# Editing a nanobody against a Leptotrichia HTH protein

The target is an HTH cro/C1-type domain-containing protein from Leptotrichia.

Target sequence: MMNLRKLKGKIIEKGYTAGQLAKKIGIGNTSMSYKMNQHKPFNLFEMKKIIELLDLSSEEIMNIFFS

Starting nanobody, numbered sequentially rather than by an antibody scheme: DVQLVESGGGLVQAGGSLRVSCAASGRTFSINLVGWFRQAPGKEREFVAAIAVSDGTTYYADSVKGRFTISRDSAKNTVYLQMNSLKPEDTAVYYCAATGTVYDDDTGREYNTAYWGQGTQVTVSS

This is the structural model for those sequences.
């Protein structure tokens, strides 16, 4: 299961709100809210954008997506 | 559910090469990323490499860049890690993991999850 707590923490660390990240990855605020609360999955395109935009390290990729 | 089976581990001398494989089988699972991870005795598990299934985009840990190559054979539903110029510090149990989307029949919703293999031992002697 994705570690959404660690993802939320990284978003804040990079100085984004969830809404700002949603805009940058190309989804609406409602869709982002559903995904951040595990009601909808992130697709591969969105995962790749998150990795790029948040500049995730190898450890962070593991801890967020493979946990 | 999906089963991941690693193979190809073994003993190899420093400077040598080894290829490990991760075969996926089982129930329907929309795989997004497949990754290799490793854990040496007394150390925490660390990321090695990952591949995005749909377009082949790859990610590597800095410690393995230029030496390891992750690849996928979609016909066999198998992901490979080619390990070249092996060093004793590469000694570890290597785990395959896959993340993707699963449909939950009970809720009618899709969600992200991950599956892990049992690991394969790679030992690099000096």
């Amino acid at each position: 299961m994705m570690n959404l707590r660690k993802l939320k923490g990284k978003i804040i660390e990079k100085g984004y709100t969830a809404g700002q990240l949603a805009k940058k990855i190309g989804i609406g605020n409602t869709s982002m809210s559903y995904k951040m609360n595990q009601h909808k999955p992130f697709n591969l395109f969105e995962m790749k954008k998150i990795i790029e935009l948040l500049d995730l390290s190898s450890e962070e990729i593991m801890n967020i997506f493979f946990s | 559910d999906v089963q991941l089976v690693e193979s190809g581990g073994g003993l190899v001398q420093a400077g040598g090469s080894l290829r490990v494989s991760c075969a996926a089988s089982g129930r329907t699972f929309s795989i997004n990323l497949v990754g290799w991870f490793r854990q040496a005795p007394g150390k925490e598990r660390e990321f090695v490499a990952a591949i995005a299934v749909s377009d082949g985009t790859t990610y590597y840990a800095d410690s393995v860049k230029g030496r390891f190559t992750i690849s996928r054979d979609s016909a066999k539903n198998t992901v490979y890690l080619q390990m070249n110029s092996l060093k004793p510090e590469d000694t570890a149990v290597y785990y395959c993991a896959a993340t993707g989307t699963v449909y939950d029949d009970d809720t009618g919703r899709e969600y992200n999850t991950a599956y892990w293999g049992q690991g394969t031992q790679v030992t690099v002697s000096s």

All structures and binding outcomes here are computed predictions, not laboratory measurements.

## Around target Phe66 and Pro41

Binder Gly35 grazes target Phe66. Which binds more strongly, the Gly35 to Arg mutant or the starting design, our first incumbent?

Result: The incumbent, by a wide predicted margin. The mutant has no reliable pose, perhaps because arginine is too long and charged for this spot.

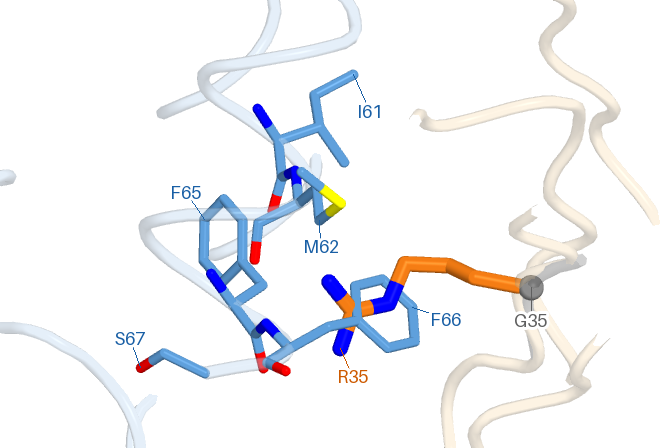
Gly35 to Arg overlaid on the earlier pose near target Met62 and Phe66, with the old residue gray, the new orange and the target's blue. These views use one predicted model apiece and draw its polar contacts as dashes; some don't hold up in repeat predictions, and the text doesn't count them.

Binder Asn112 touches target Met2, Pro41 and Met47 and hydrogen-bonds to the backbone of target Phe42. What does Asn112 to Asp do to engagement?

Result: Probably much weaker engagement, with no dependable pose. Aspartate adds charge and cannot donate a side-chain hydrogen bond, and either could hurt.

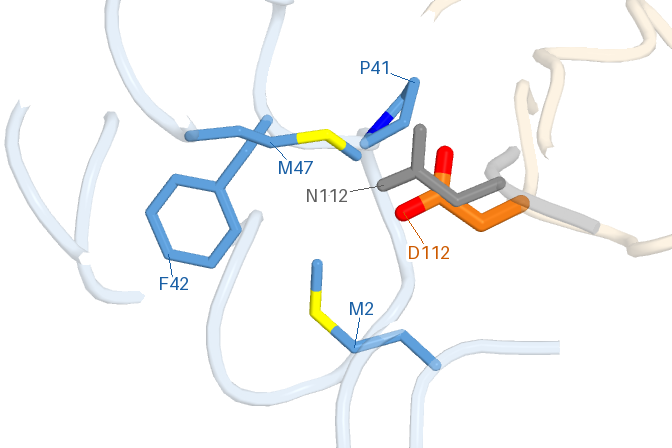
Asn112 to Asp beside target Pro41 and Phe42.

Binder Asn32 touches target Leu44, Leu33 touches target Leu44 and Phe66, and Thr99 meets target Phe66 and hydrogen-bonds to target Phe65's backbone. Which way do Asn32 to Arg, Leu33 to Tyr and Thr99 to Leu shift affinity?

Result: Neither way; predicted affinity is about the same, and the incumbent stays. The binder docks differently, with Arg32 on target Ser58, Tyr33 on target Ser58, Glu59 and Met62, and Leu99 on target Ile61 and Met62. These contacts may simply offset those lost.

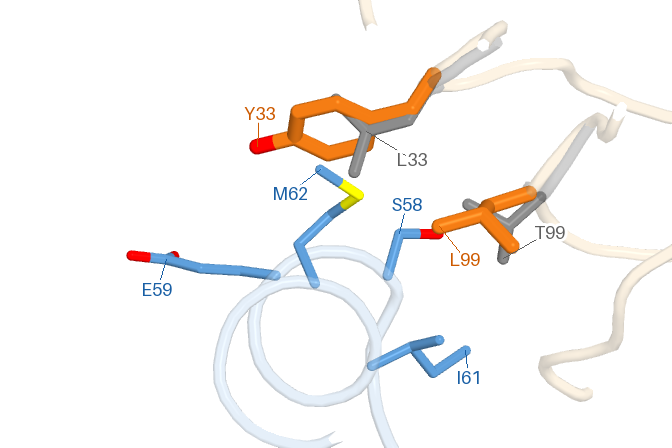
Leu33 to Tyr and Thr99 to Leu near target Glu59 and Met62, with the old binder overlaid on the new pose.

Binder Gly35 and Tyr111 only brush target Phe66 and Pro41, respectively. What is the verdict on Gly35 to Asn with Tyr111 to Met?

Result: Predicted to be detrimental. The pose becomes uncertain, and either edit could be responsible.

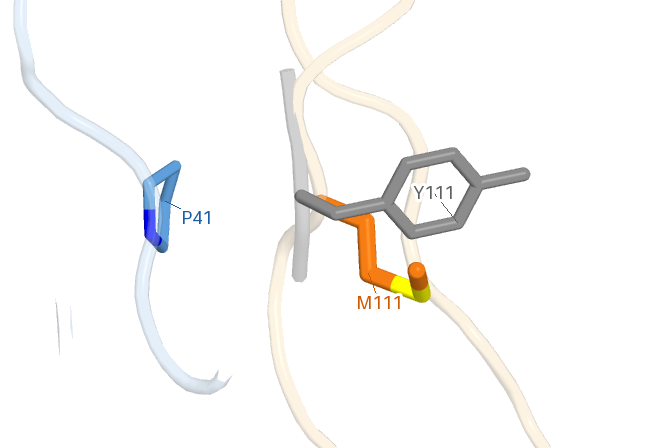
Tyr111 to Met by target Pro41, overlaid on the earlier pose.

Binder Ala97 rests against target Phe66, while Arg109 and Thr113 skim target His39 and Met1. How does a mutant with Ala97 to Glu, Arg109 to Ala and Thr113 to Asp rank?

Result: The incumbent is predicted to bind far more strongly. No clear pose emerges, and placing a carboxylate against the target's phenyl ring is one plausible cause.

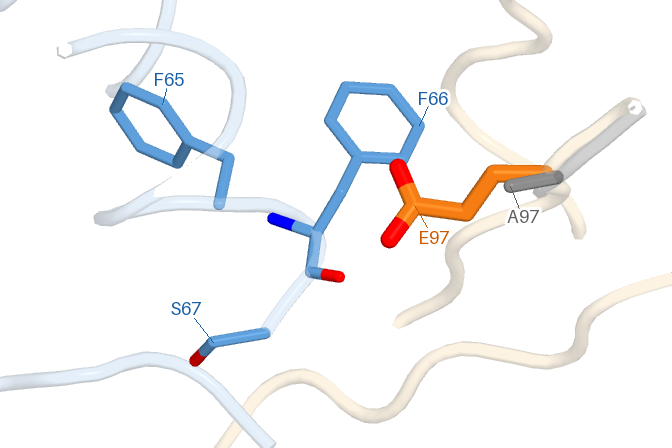
Ala97 to Glu by target Phe65 and Phe66, overlaid on the earlier pose.

Binder Leu33 and Ala114 both touch target Phe66, and Leu33 also meets target Leu44. How do Leu33 to Glu and Ala114 to Leu affect engagement?

Result: Weaker engagement is expected, with no settled pose. Charge on a hydrophobic patch or crowding by the larger leucine could explain it.

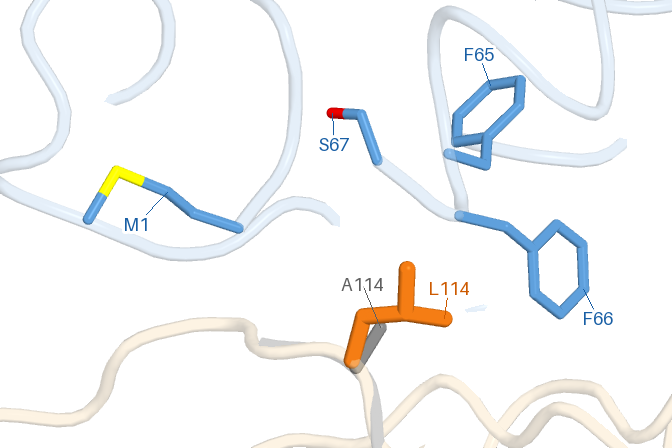
Ala114 to Leu by target Met1 and Phe66, overlaid on the earlier pose.

## The target loop at His39

Binder Arg109 scarcely reaches target His39. Which way does Arg109 to His move affinity?

Result: Upward in the prediction, and this mutant becomes the incumbent. His109 lies against target His39, and binder Glu110 gains a backbone-to-backbone hydrogen bond with target Lys40. The compact ring may let the two loops settle together.

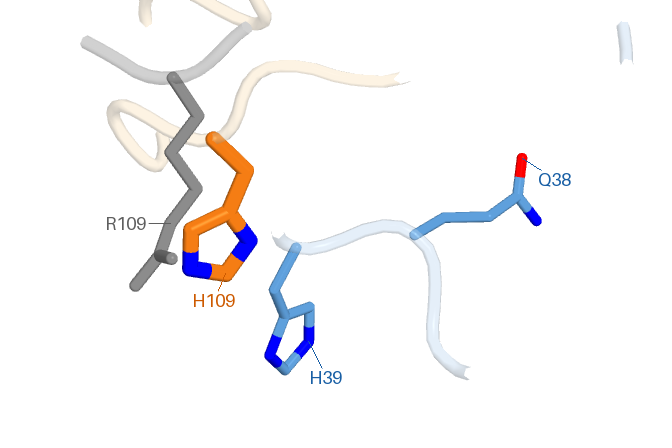
Arg109 to His beside target Gln38 and His39.

## Target Phe66, Pro41 and the Leu44 helix

Binder Gly35 still makes only glancing contact with target Phe66. What is the verdict on Gly35 to His?

Result: Detrimental, as modelled, with no trustworthy pose. The ring may not fit the way this incumbent docks.

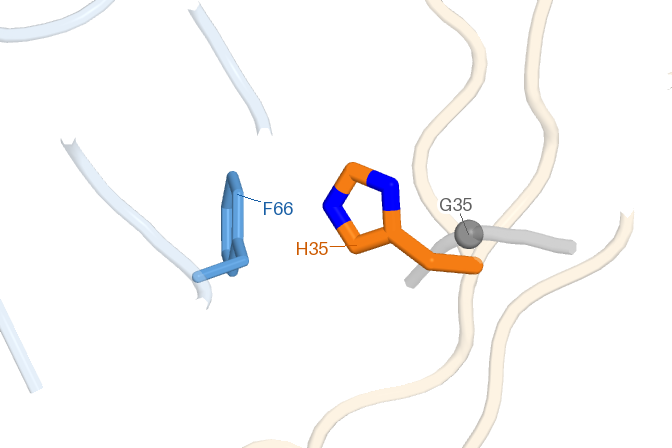
Gly35 to His beside target Phe66.

Binder Tyr59 leans on target Ile51, and Gly35 grazes target Phe66. Which binds more strongly, the incumbent or a mutant pairing Gly35 to His with Tyr59 to Ile?

Result: The mutant is predicted to be far stronger, and both edits carry forward. His35 presses on target Phe66, and Ile59 nestles among target Leu44, Met47, Lys48 and Ile51. The pose shifts, adding framework contacts with target Ser58 and Met62, while the losses include binder Asp55's salt bridge to target Lys48. Since His35 alone hurt, the smaller Ile59 may permit a pose that accommodates it, though Ile59 is untested alone.

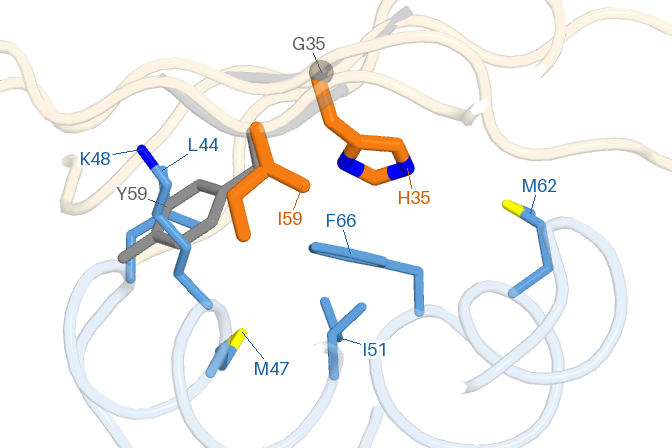
Tyr59 to Ile and Gly35 to His near target Leu44, Ile51 and Phe66, with the old binder overlaid on the new pose.

Binder Ile59 now sits on the target's Leu44 helix, and Thr113 brushes target Met1. What do Ile59 to Phe and Thr113 to Met do to engagement?

Result: They probably weaken it greatly, and the pose is unresolved. An aromatic ring at binder position 59 may undo the close fit.

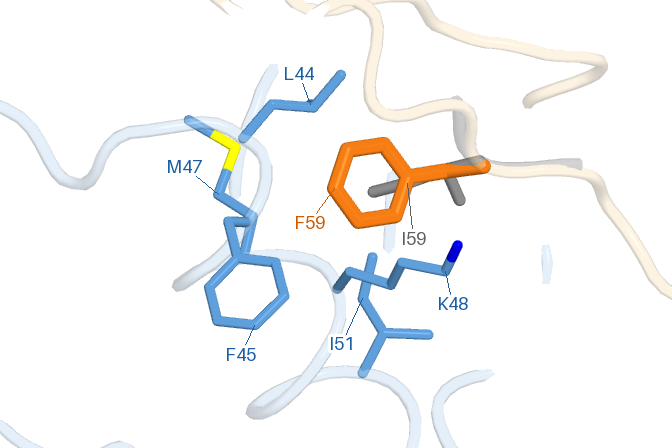
Ile59 to Phe by target Leu44 and Lys48, overlaid on the earlier pose.

Binder Asn112 now touches just target Pro41. Where does Asn112 to Trp send affinity?

Result: Downward, by prediction. Tryptophan still meets only that proline, so its bulk apparently buys nothing.

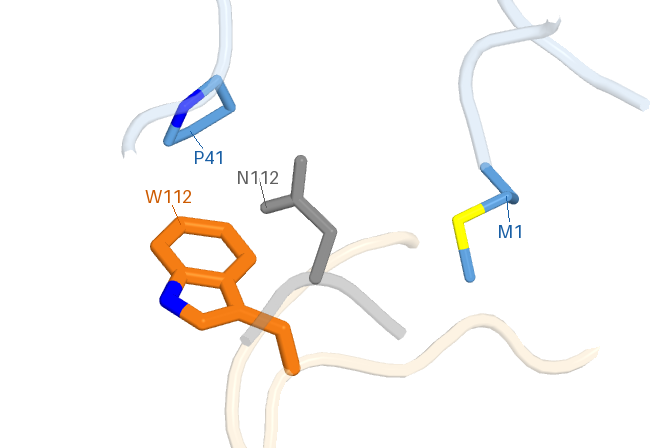
Asn112 to Trp near target Met1 and Pro41.

Binder Ala52 touches target Leu44, and Thr58's backbone hydrogen-bonds to target Lys48. What is the verdict on Ala52 to Gly with Thr58 to Phe?

Result: Predicted to be beneficial, giving a new incumbent. Gly52 hardly reaches target Leu44, and Phe58 keeps the backbone bond. Binder Glu110 gains packing against target Lys40, while Ile59 loses target Met47. These contacts do not clearly explain the gain.

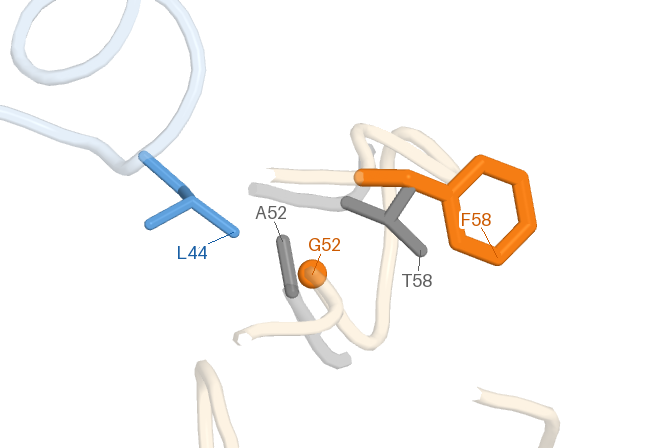
Thr58 to Phe and Ala52 to Gly near target Leu44.

Binder His35 rests on target Phe66, and Asp55 skims target Phe45. How does His35 to Glu with Asp55 to Gln rank against the incumbent?

Result: The incumbent is far stronger in the prediction. The mutant lacks a convincing pose, possibly because glutamate is costly to bury against phenylalanine.

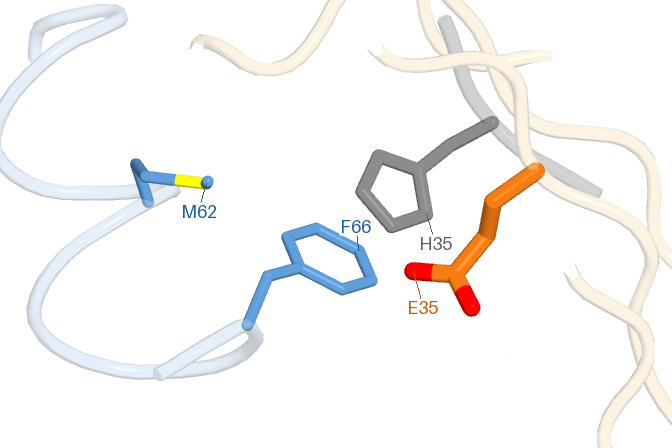
His35 to Glu beside target Met62 and Phe66.

Binder Ile51 and Gly52 lightly touch target Leu44, while Gly100 has no lasting target contact. How do Ile51 to Met, Gly52 to Ala and Gly100 to Thr affect engagement?

Result: Stronger engagement is predicted, and all three edits join the incumbent. Ala52 regains its packing against target Leu44, Met51 remains marginal, and Thr100 finds no steady partner. The restored methyl group may help, but its contribution is not isolated.

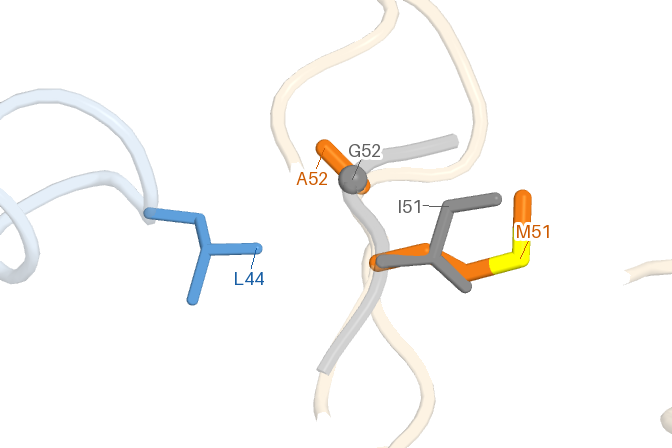
Binder Gly52 to Ala and Ile51 to Met near target Leu44.

## Target Leu44 and the neighboring loop

Binder Ile59 contacts target Leu44, Lys48 and Ile51, while binder His109 contacts target His39. Which way do Ile59 to Asp and His109 to Asn shift affinity?

Result: Predicted affinity drops steeply, and no reliable pose remains. Despite the nearby lysine, aspartate probably cannot replace isoleucine's hydrophobic packing. Losing the histidine ring may also matter.

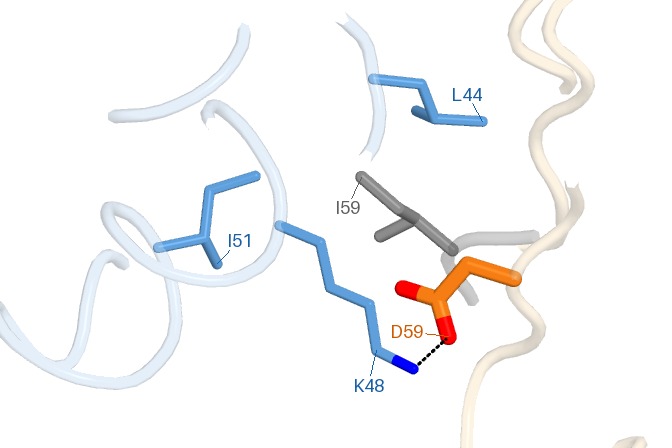
Ile59 to Asp among target Leu44, Lys48 and Ile51.

Binder Leu33 bridges target Leu44 and Phe66, Ala50 touches target Leu44, and Tyr111 has no steady partner. What is the verdict on Leu33 to Lys, Ala50 to Thr and Tyr111 to Phe?

Result: Strongly detrimental, as computed, with docking uncertain. Added charge or crowding around target Leu44 could be responsible.

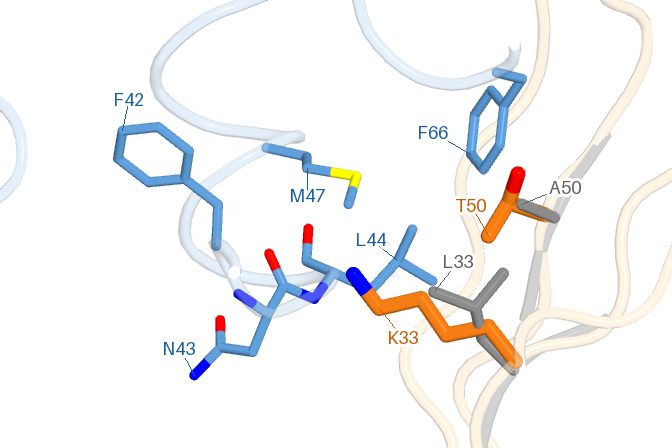
Leu33 to Lys and Ala50 to Thr by target Leu44 and Phe66, overlaid on the earlier pose.

Binder Ala52 sits against target Leu44, and Thr101 grazes target Pro41. Which binds more strongly, the incumbent or a mutant with Ala52 to Tyr and Thr101 to Ser?

Result: The incumbent, by a large computed margin. The mutant cannot be placed with confidence, perhaps because tyrosine overfills a space suited to alanine or glycine.

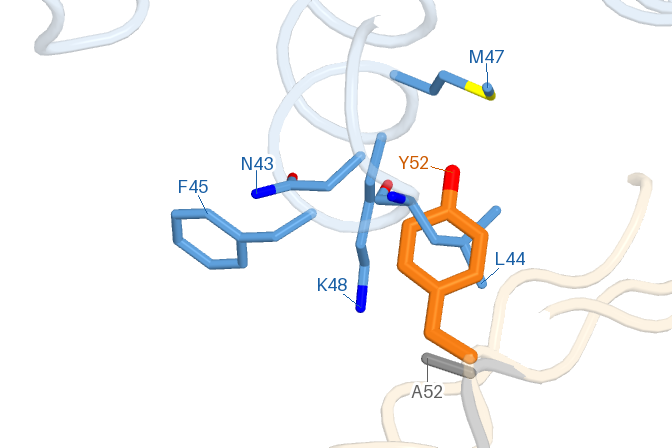
Ala52 to Tyr by target Leu44 and Phe45, overlaid on the earlier pose.

Binder Leu33 touches target Leu44 and Phe66, while binder His109 touches target His39. What do Leu33 to Glu and His109 to Tyr mean for engagement?

Result: Much weaker engagement is expected. Glu33 touches target Leu44 and hydrogen-bonds to its backbone but loses target Phe66, while Tyr109 touches and hydrogen-bonds to target His39. Binder Phe37 gains target Phe66, and Phe47 loses target Met62. The new hydrogen bonds apparently cannot pay for charge in a hydrophobic patch.

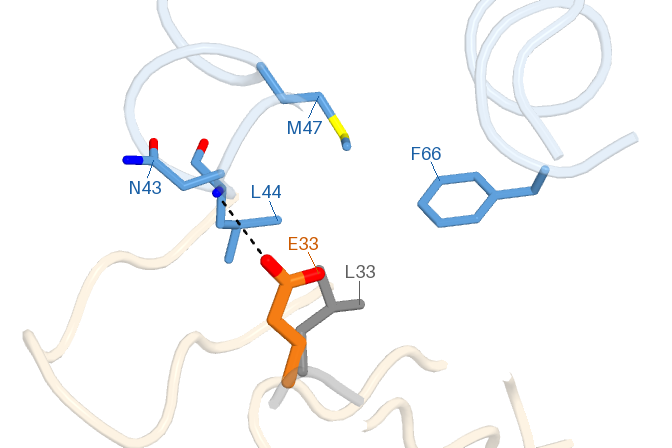
Leu33 to Glu near target Leu44 and Phe66.

Binder Phe58's backbone bonds to target Lys48, Ile59 meets target Leu44, Lys48 and Ile51, and binder Ala114 now lacks steady contact. Where do Phe58 to Thr, Ile59 to Tyr and Ala114 to Thr send affinity?

Result: Sharply downward in the prediction, with no secure pose. Restoring Tyr59 while keeping His35 recreates an earlier unfavorable pairing, though the other edits may contribute.

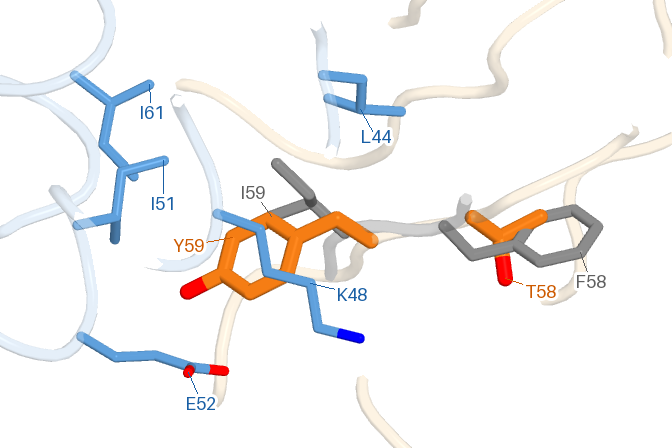
Ile59 to Tyr and Phe58 to Thr near target Leu44, Lys48 and Ile51.

## The whole interface

The best design combines Gly35 to His, Ile51 to Met, Thr58 to Phe, Tyr59 to Ile, Gly100 to Thr and Arg109 to His. It has a confidently modelled interface and is predicted to bind far better than the start.

Final sequence: DVQLVESGGGLVQAGGSLRVSCAASGRTFSINLVHWFRQAPGKEREFVAAMAVSDGTFIYADSVKGRFTISRDSAKNTVYLQMNSLKPEDTAVYYCAATTTVYDDDTGHEYNTAYWGQGTQVTVSS

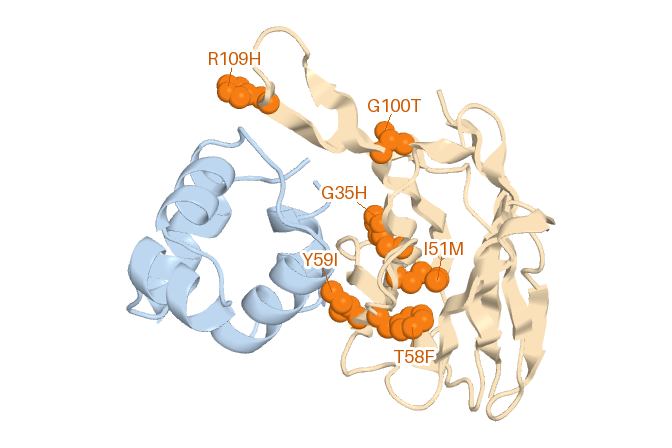
The final complex, with the target pale blue, the binder pale orange and side chains that differ from the start as orange spheres.

The predictions favor uncharged, close-fitting cover for target Leu44 and Phe66: binder Leu33 across both, small alanines at 50 and 52, and branched Ile59 on the helix, paired with His35 against target Phe66. Framework residues Phe37, Arg45 and Phe47 cover target Met62. At the target's His39 to Pro41 loop, the favored binder offers the His109 ring, a backbone hydrogen bond from Glu110 and a modest, neutral Asn112.

The predictions disfavor charge at binder positions 33, 35, 59 and 97, aromatic bulk at 52 and 59, and aspartate or tryptophan at 112. Most of these warnings come from combined edits, so they are firmest at 35 and 112, where single edits support them.